Side-chain edits in a minibinder against a mycobacterial DUF3298 protein

The target was a DUF3298 domain-containing protein from Mycobacteriaceae, possibly a single domain of it. Its binding site lay mainly on strands rich in valine, isoleucine, leucine and glycine, with a few polar and acidic residues in loops.

Target sequence: MSDGELPGGYRSGVTRIGAGGVAGRIVLLWYGKGAAHPNRSLGTVVIATRTATPVTVDDLYRDRSAALDRLRSLLPELDTTKRVYAADLTGTHFADAWLPTSAGLEVYVPVAHVAGDYAPVVVPWARIAAQLRPGMLERLRAD

Starting minibinder, 63 residues: MTERVRDPESGLVYRLTFYRGGRVRLDEYDEDPDGELILRFFFFFVLDRDISPALLVRVFSLL

In silico complex, binder last:
Amino acid sequence: MSDGELPGGYRSGVTRIGAGGVAGRIVLLWYGKGAAHPNRSLGTVVIATRTATPVTVDDLYRDRSAALDRLRSLLPELDTTKRVYAADLTGTHFADAWLPTSAGLEVYVPVAHVAGDYAPVVVPWARIAAQLRPGMLERLRAD
Amino acid sequence: MTERVRDPESGLVYRLTFYRGGRVRLDEYDEDPDGELILRFFFFFVLDRDISPALLVRVFSLL
């Protein structure tokens, strides 16, 4: 495995250091057995600064099922690269990789390898705030 | 400056090297039964504010 990058310049590193949370992303380049081309693995984490414990999708959303329904409509609309389609947003794992940004909730949507392996889509905070647990928006946005 | 941090849950060892301008290199090592460190990967990134080495390692140890 080696250091990798998503299209658009998304690389491994610490992406946010705030009073409520610290966030990071890792992007690795690897070859599967017998593969003719490399693949990308992506991981994200958000840690509550006070406790150094992960902020999970269950901690993030007050009702995960409802939040995923909202995201199925939002992510294709908000994806400016036109790589994310509602019909492909199946199951419960398409929004597991996320990071807080100043503009909103950045979701790394799995897409086909030829489309870049992951499509980062930013959901403005106002568009998703109703789905977050009380106090979570303030925590994620704190500097 | 270089910091070394062991993650007690995974047993992985992290080395953080801090350079001018906020640039940081993170190395992740596995440890064989003889105690020798085997580099798994490394990368560079930039920090724009202070963070403790322990918290920084906590971020990447969960990935």

All structures and binding effects were computed rather than measured, and they may be mistaken. Each candidate was built from, and compared with, the best design so far. Edits always refer to binder residues.

The first candidate combined S10T and F45I. S10, in a loop, had no lasting target contact, while F45, on the fourth strand, lay against target G13 and V14. Our calculations indicated that the pair disfavored complex formation, and the starting design was kept. No reliable bound arrangement emerged. Isoleucine may cover the flat surface at a glycine less well than a ring does, although S10T could have contributed.

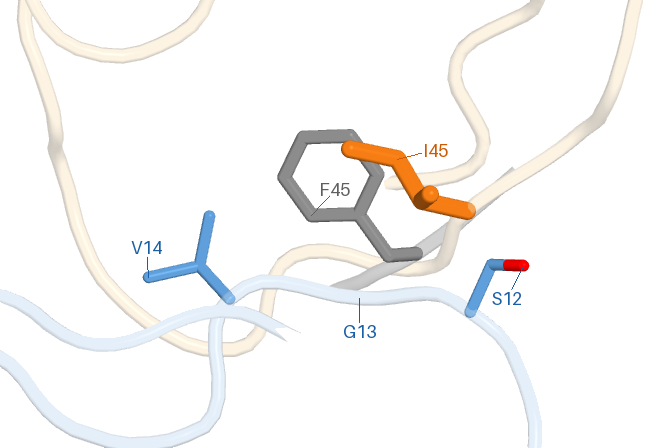
F45I beside target S12, G13 and V14, with the old side chain in gray, the new one in orange and target residues in blue. In every panel, a dashed line is a polar contact in that particular model; a bond that most other predictions lack is treated as absent in the text.

F42S and D50P changed a strand residue that grazed target D3 and a loop residue that grazed target I17. With these edits introduced, predicted affinity rose, and both were carried forward. The new residues remained just as peripheral, while binder L55 replaced L62 in contact with target I47. The contacts did not explain the gain, though proline may have stiffened the loop.

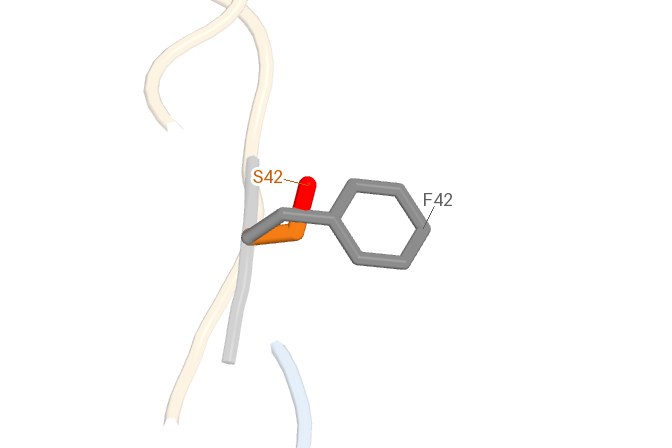
F42S, with no target residue near enough to be drawn.

F41R and F43S replaced two rings on the fourth strand. F41 had touched target I26 and L28, and F43 target D3, S12 and I26. The predicted call was worse, and neither edit was kept. R41 still reached I26, but S43 made no steady contact. Binder L63 gained target G24, and binder V59 lost target V45. Reduced cover of the hydrophobic surface was a likely cause.

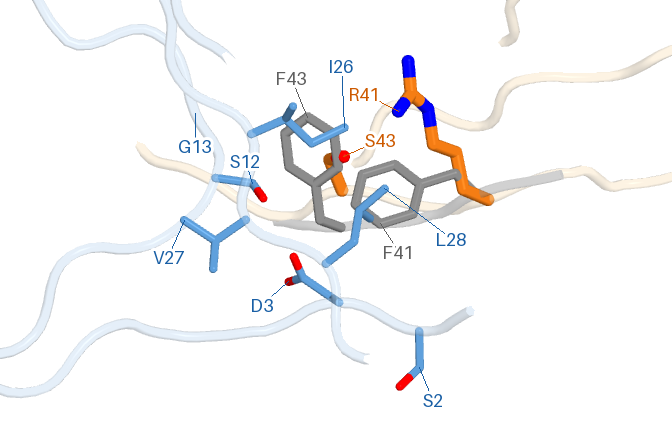
F41R and F43S near target D3, S12, I26 and L28.

L55K altered a helix residue that rested against target V22, I47 and A52. It produced weaker predicted binding and was dropped. The lysine left all three residues and instead lay against target T49, forming a hydrogen bond to its backbone. That bond apparently could not make up for removing leucine from a nonpolar patch.

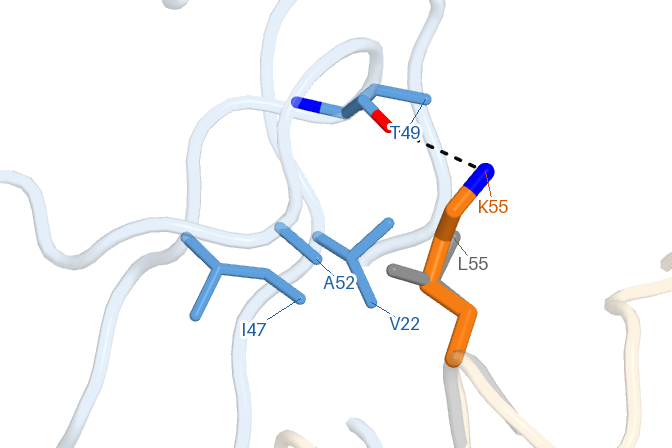
L55K among target V22, I47, T49 and A52.

The next candidate paired F41N with L63W. F41 had contacted target I26 and L28, while the terminal L63 lay along target R25, I26, G43, T44 and V45. The calculations indicated that the pair favored complex formation, and it became the best design so far. N41 only brushed target M1, S2 and L28, whereas W63 covered target I26, L28, L42 and G43. Binder F43, V59 and L62 gained target L28, G24 and I47, respectively. Binder L55 and R58 lost target I47, and V59 lost target V22. The broad indole ring plausibly suited the surface left open by glycine, but the two edits were not separated.

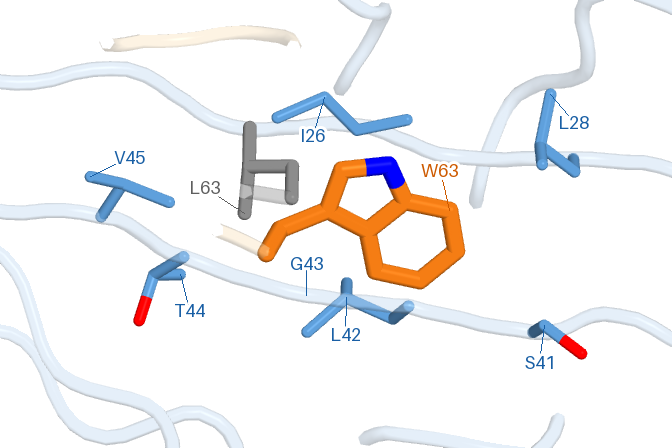
L63W with target I26, L28 and the stretch from S41 to V45.

R49W and W63T came next. Loop residue R49 had lain against target I17, hydrogen-bonded to its backbone and formed a salt bridge with target D143. W63 had covered the patch around target L28 and G43. With both edits introduced, predicted affinity fell sharply, and they were discarded. The binder could not be placed with confidence. Tryptophan cannot form a salt bridge and threonine is much smaller than tryptophan, so either edit could have been responsible.

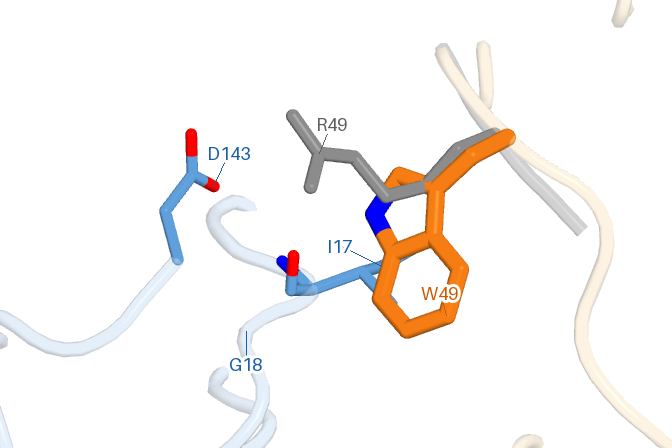
R49W, overlaid on the earlier design's pose, near target I17, G18 and D143.

F45I was then combined with L47S. F45 had covered target G13 and V14, and loop residue L47 also met V14. The predicted call was far worse, so the best design so far stood. No dependable complex was obtained. Both edits reduced nonpolar surface around the same valine, which probably loosened this part of the interface.

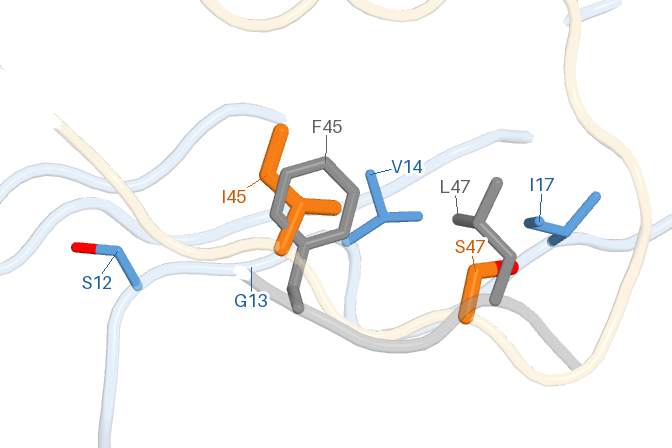
F45I and L47S near target S12, G13, V14 and I17.

Another candidate joined L47S to L55I, changing the leucines that touched target V14 and target V22 and A52, respectively. The pair produced much weaker predicted binding and was not kept. Its bound position was uncertain. Serine may have left V14 uncovered, and isoleucine, branched close to the backbone, may have fitted the helix less well than leucine.

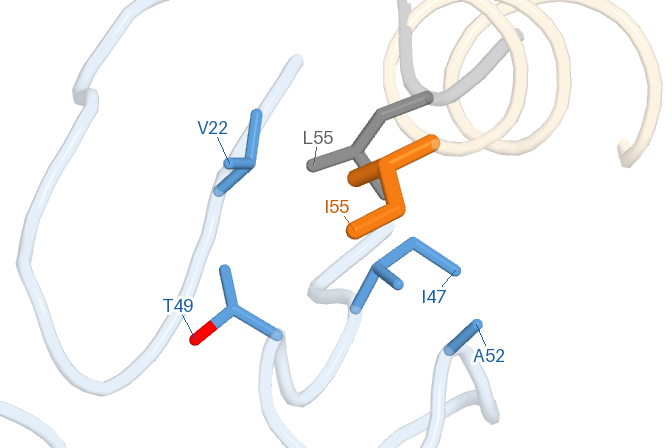
L55I among target V22, I47, T49 and A52.

R49I and W63H replaced the arginine that engaged target I17 and D143 and the tryptophan over target I26, L28, L42 and G43. Our calculations indicated that the pair strongly disfavored complex formation, and it was set aside. No contacts could be assigned reliably. The likely costs were that an isoleucine side chain can make neither of arginine's polar interactions, and that histidine offers a smaller, more polar ring.

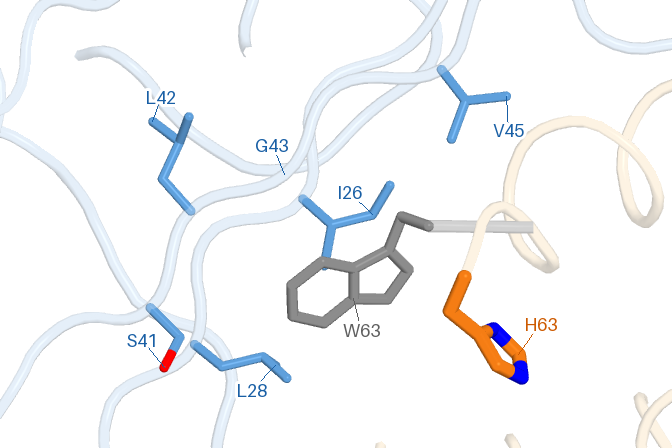
W63H, overlaid on the earlier design's pose, near target I26, L28, L42 and G43.

V46I and I51Y altered a strand residue that only skimmed target V14 and a loop residue seated against target I17 and V22. With these in place, computed affinity dropped steeply, and neither was retained. The complex was poorly defined. Tyrosine may have been too bulky for the space that isoleucine filled, although an effect of the milder V46I could not be excluded.

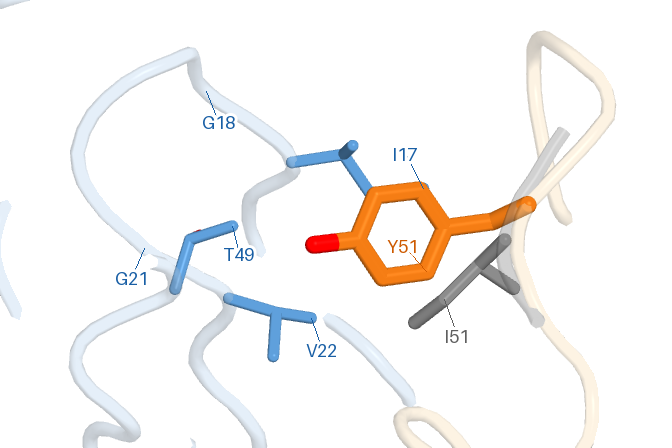
I51Y near target I17, G18, G21, V22 and T49.

P50V was tested with W63T. P50 had made only glancing contact with target I17, while W63 spanned target I26, L28, L42 and G43. The computed call was far worse, and both edits were dropped. No trustworthy pose was found. Every pair that put a smaller polar residue at position 63 had fared badly, which suggested a need for the large ring, though losing proline may also have mattered here.

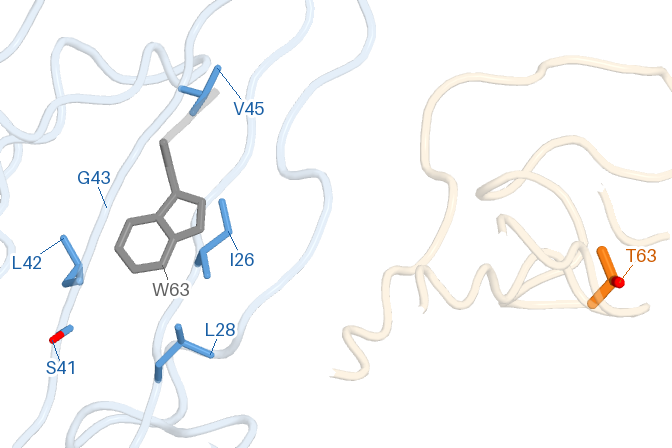
W63T, overlaid on the earlier design's pose, near target I26, L28, L42 and G43.

F43S was then made alone, removing a ring that by now touched target D3, S12, I26 and L28. It produced far weaker predicted binding and was rejected. The model gave no reliable placement, but the loss could be assigned to this one position. Serine was probably too short and polar to cover target I26 and L28.

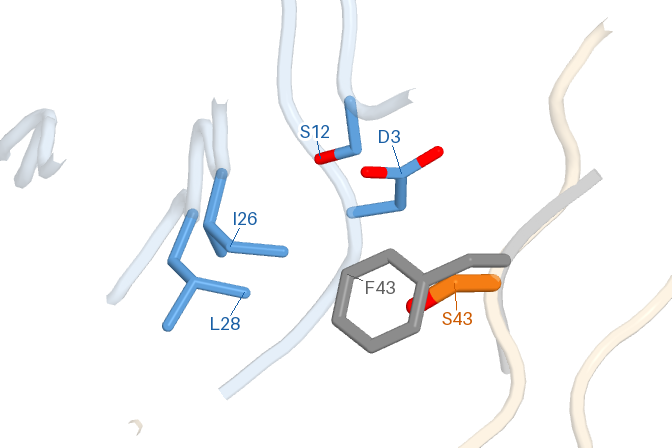
F43S beside target D3, S12, I26 and L28.

N41R changed the strand residue that lightly brushed target M1, S2 and L28. The calculations indicated that it favored complex formation, and it was carried forward. R41 lay against L28 and hydrogen-bonded to the backbone of M1, so its long aliphatic stem and polar tip both appeared useful. This suggested that the earlier loss with F41R and F43S owed more to the serine, although arginine had then replaced phenylalanine in a different background.

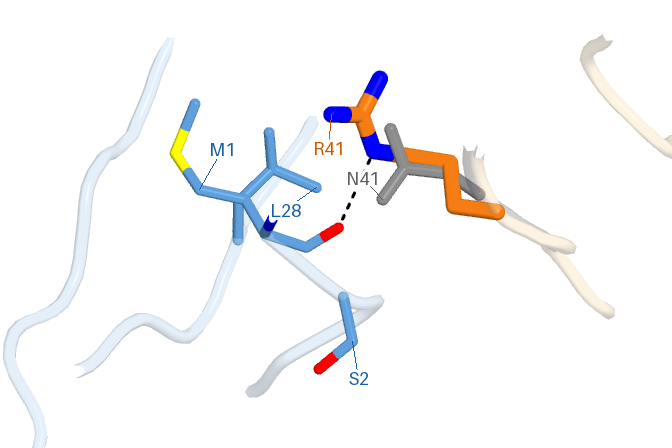
N41R beside target M1, S2 and L28.

F60L and L62S both fell in the helix. F60 had contacted target G13 and I26, and L62 target V45, I47 and P54. With the two introduced, predicted affinity fell greatly, and the best design so far was unchanged. The new contacts could not be established. A smaller residue at 60 and a polar one at 62 probably eroded the helix's hydrophobic contact surface.

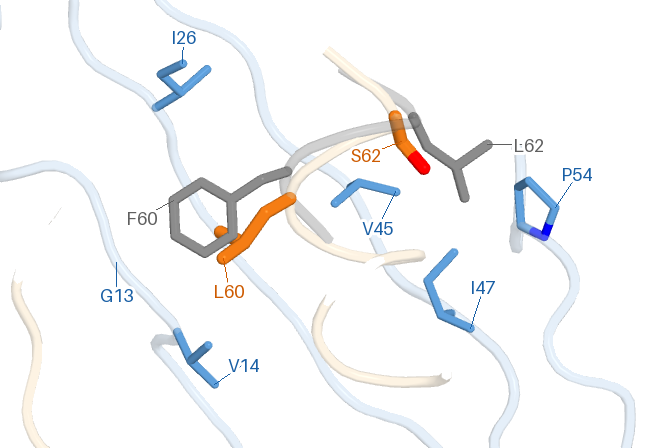
L62S and F60L near target G13, V14, I26, V45, I47 and P54.

F60L was also paired with V46R, at the strand position that skimmed target V14. The predicted call was far worse, and the pair was discarded. No convincing bound structure resulted. The shared edit pointed to a role for the F60 ring over target G13 and I26, but neither candidate isolated it.

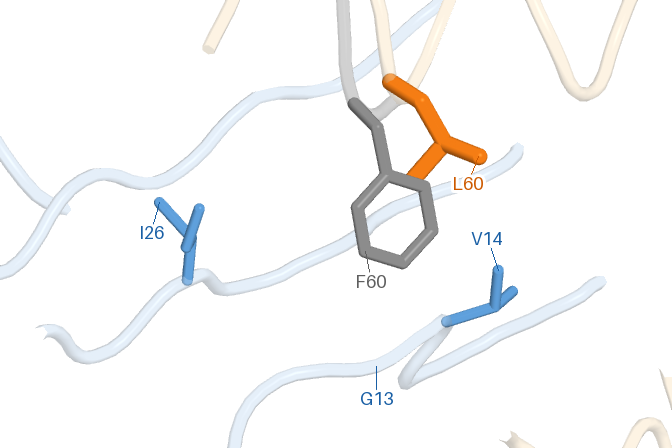
F60L beside target G13, V14 and I26.

V46F and W63F followed. V46 was marginal to target V14, and W63 now touched target I26, L28, S41, L42 and G43. The pair produced weaker modelled binding and was not adopted. F46 stayed marginal. F63 kept target I26 and G43 but exchanged L28, S41 and L42 for T44 and V45. Binder R58 and V59 gained target I47 and V45, respectively, and binder R41 lost its hydrogen bond to target M1. Phenylalanine seemed a partial substitute for tryptophan, with the caveat that V46F came with it.

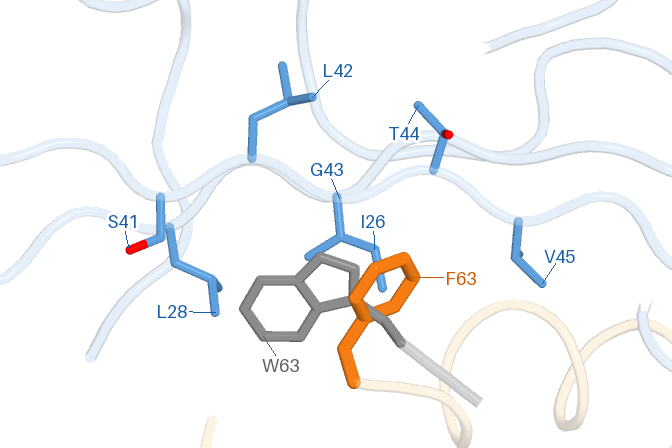
W63F with target I26, L28 and the stretch from S41 to V45.

R41K and R58V replaced two arginines. R41 had touched target L28 and bonded to the backbone of target M1, while R58, in the helix, hydrogen-bonded to the backbone of target A52. Our calculations indicated that the pair heavily disfavored complex formation, and both arginines stayed. The pose was too uncertain to read. Valine's side chain cannot donate a hydrogen bond and lysine has a shorter reach, so lost backbone contacts were one possible explanation.

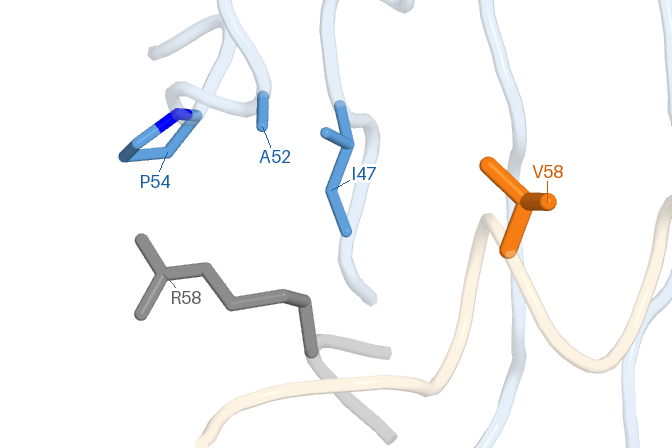
R58V, overlaid on the earlier design's pose, near target I47, A52 and P54.

F44D changed a strand residue in only faint contact with target D3 and S12. It produced tighter predicted binding and was kept. D44 was equally peripheral, while binder R41 lost its hydrogen bond to target M1 and binder V59 lost target G24. These contacts did not account for the improvement, though they suggested that the M1 bond was dispensable.

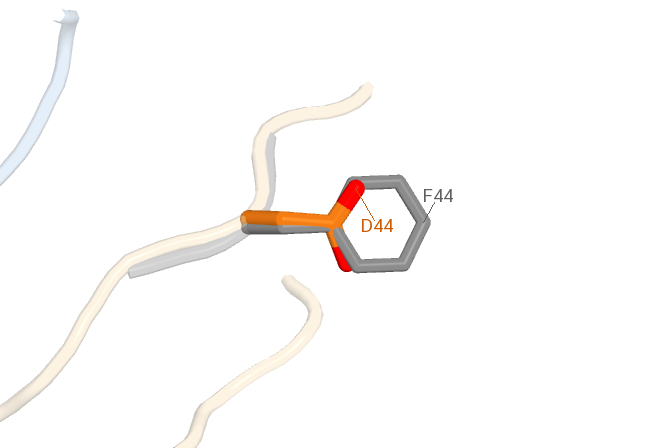
F44D, with no target residue near enough to be drawn.

The best design overall carried F41R (by way of asparagine), F42S, F44D, D50P and L63W. It was predicted to bind far better than the starting design, and its interface was modelled with confidence.

Final sequence: MTERVRDPESGLVYRLTFYRGGRVRLDEYDEDPDGELILRRSFDFVLDRPISPALLVRVFSLW

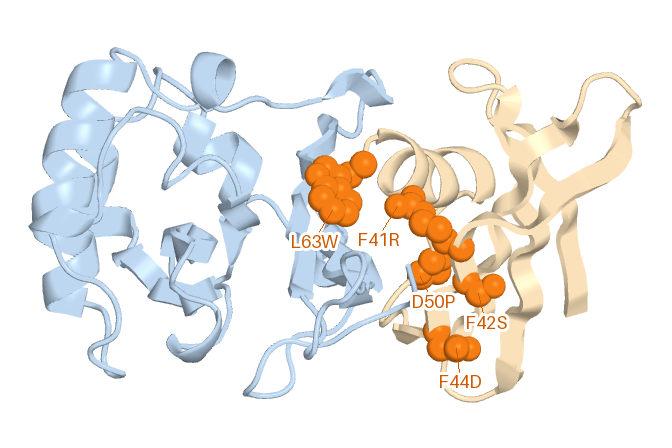
The whole final complex, with the target in pale blue, the binder in pale orange and the side chains that differ from the start as orange spheres.

Taken together, the predictions favored broad hydrophobic cover of the target's strands. Single edits gave the clearest evidence for F43 over target I26 and L28, and for L55 against target V22 and A52. Paired edits supported tryptophan at 63 across target I26, L28 and S41 to G43, and phenylalanines at 45 and 60 near target G13. They also supported aliphatic residues at 47, 51 and 62, which met target V14, target I17 and V22, and target V45, I47 and P54, respectively.

Around this core, the predictions favored arginine at 49, reaching the target's I17 backbone and D143, arginine over asparagine at 41 and, less certainly, arginine at 58. The peripheral positions 42 and 44 accepted small polar residues in place of phenylalanine, and 50 accepted proline. The changes to avoid were small, polar or charged residues at the core positions and, on paired evidence only, loss of the rings at 45 or 60, a bulky ring at 51 and nonpolar replacements for R49.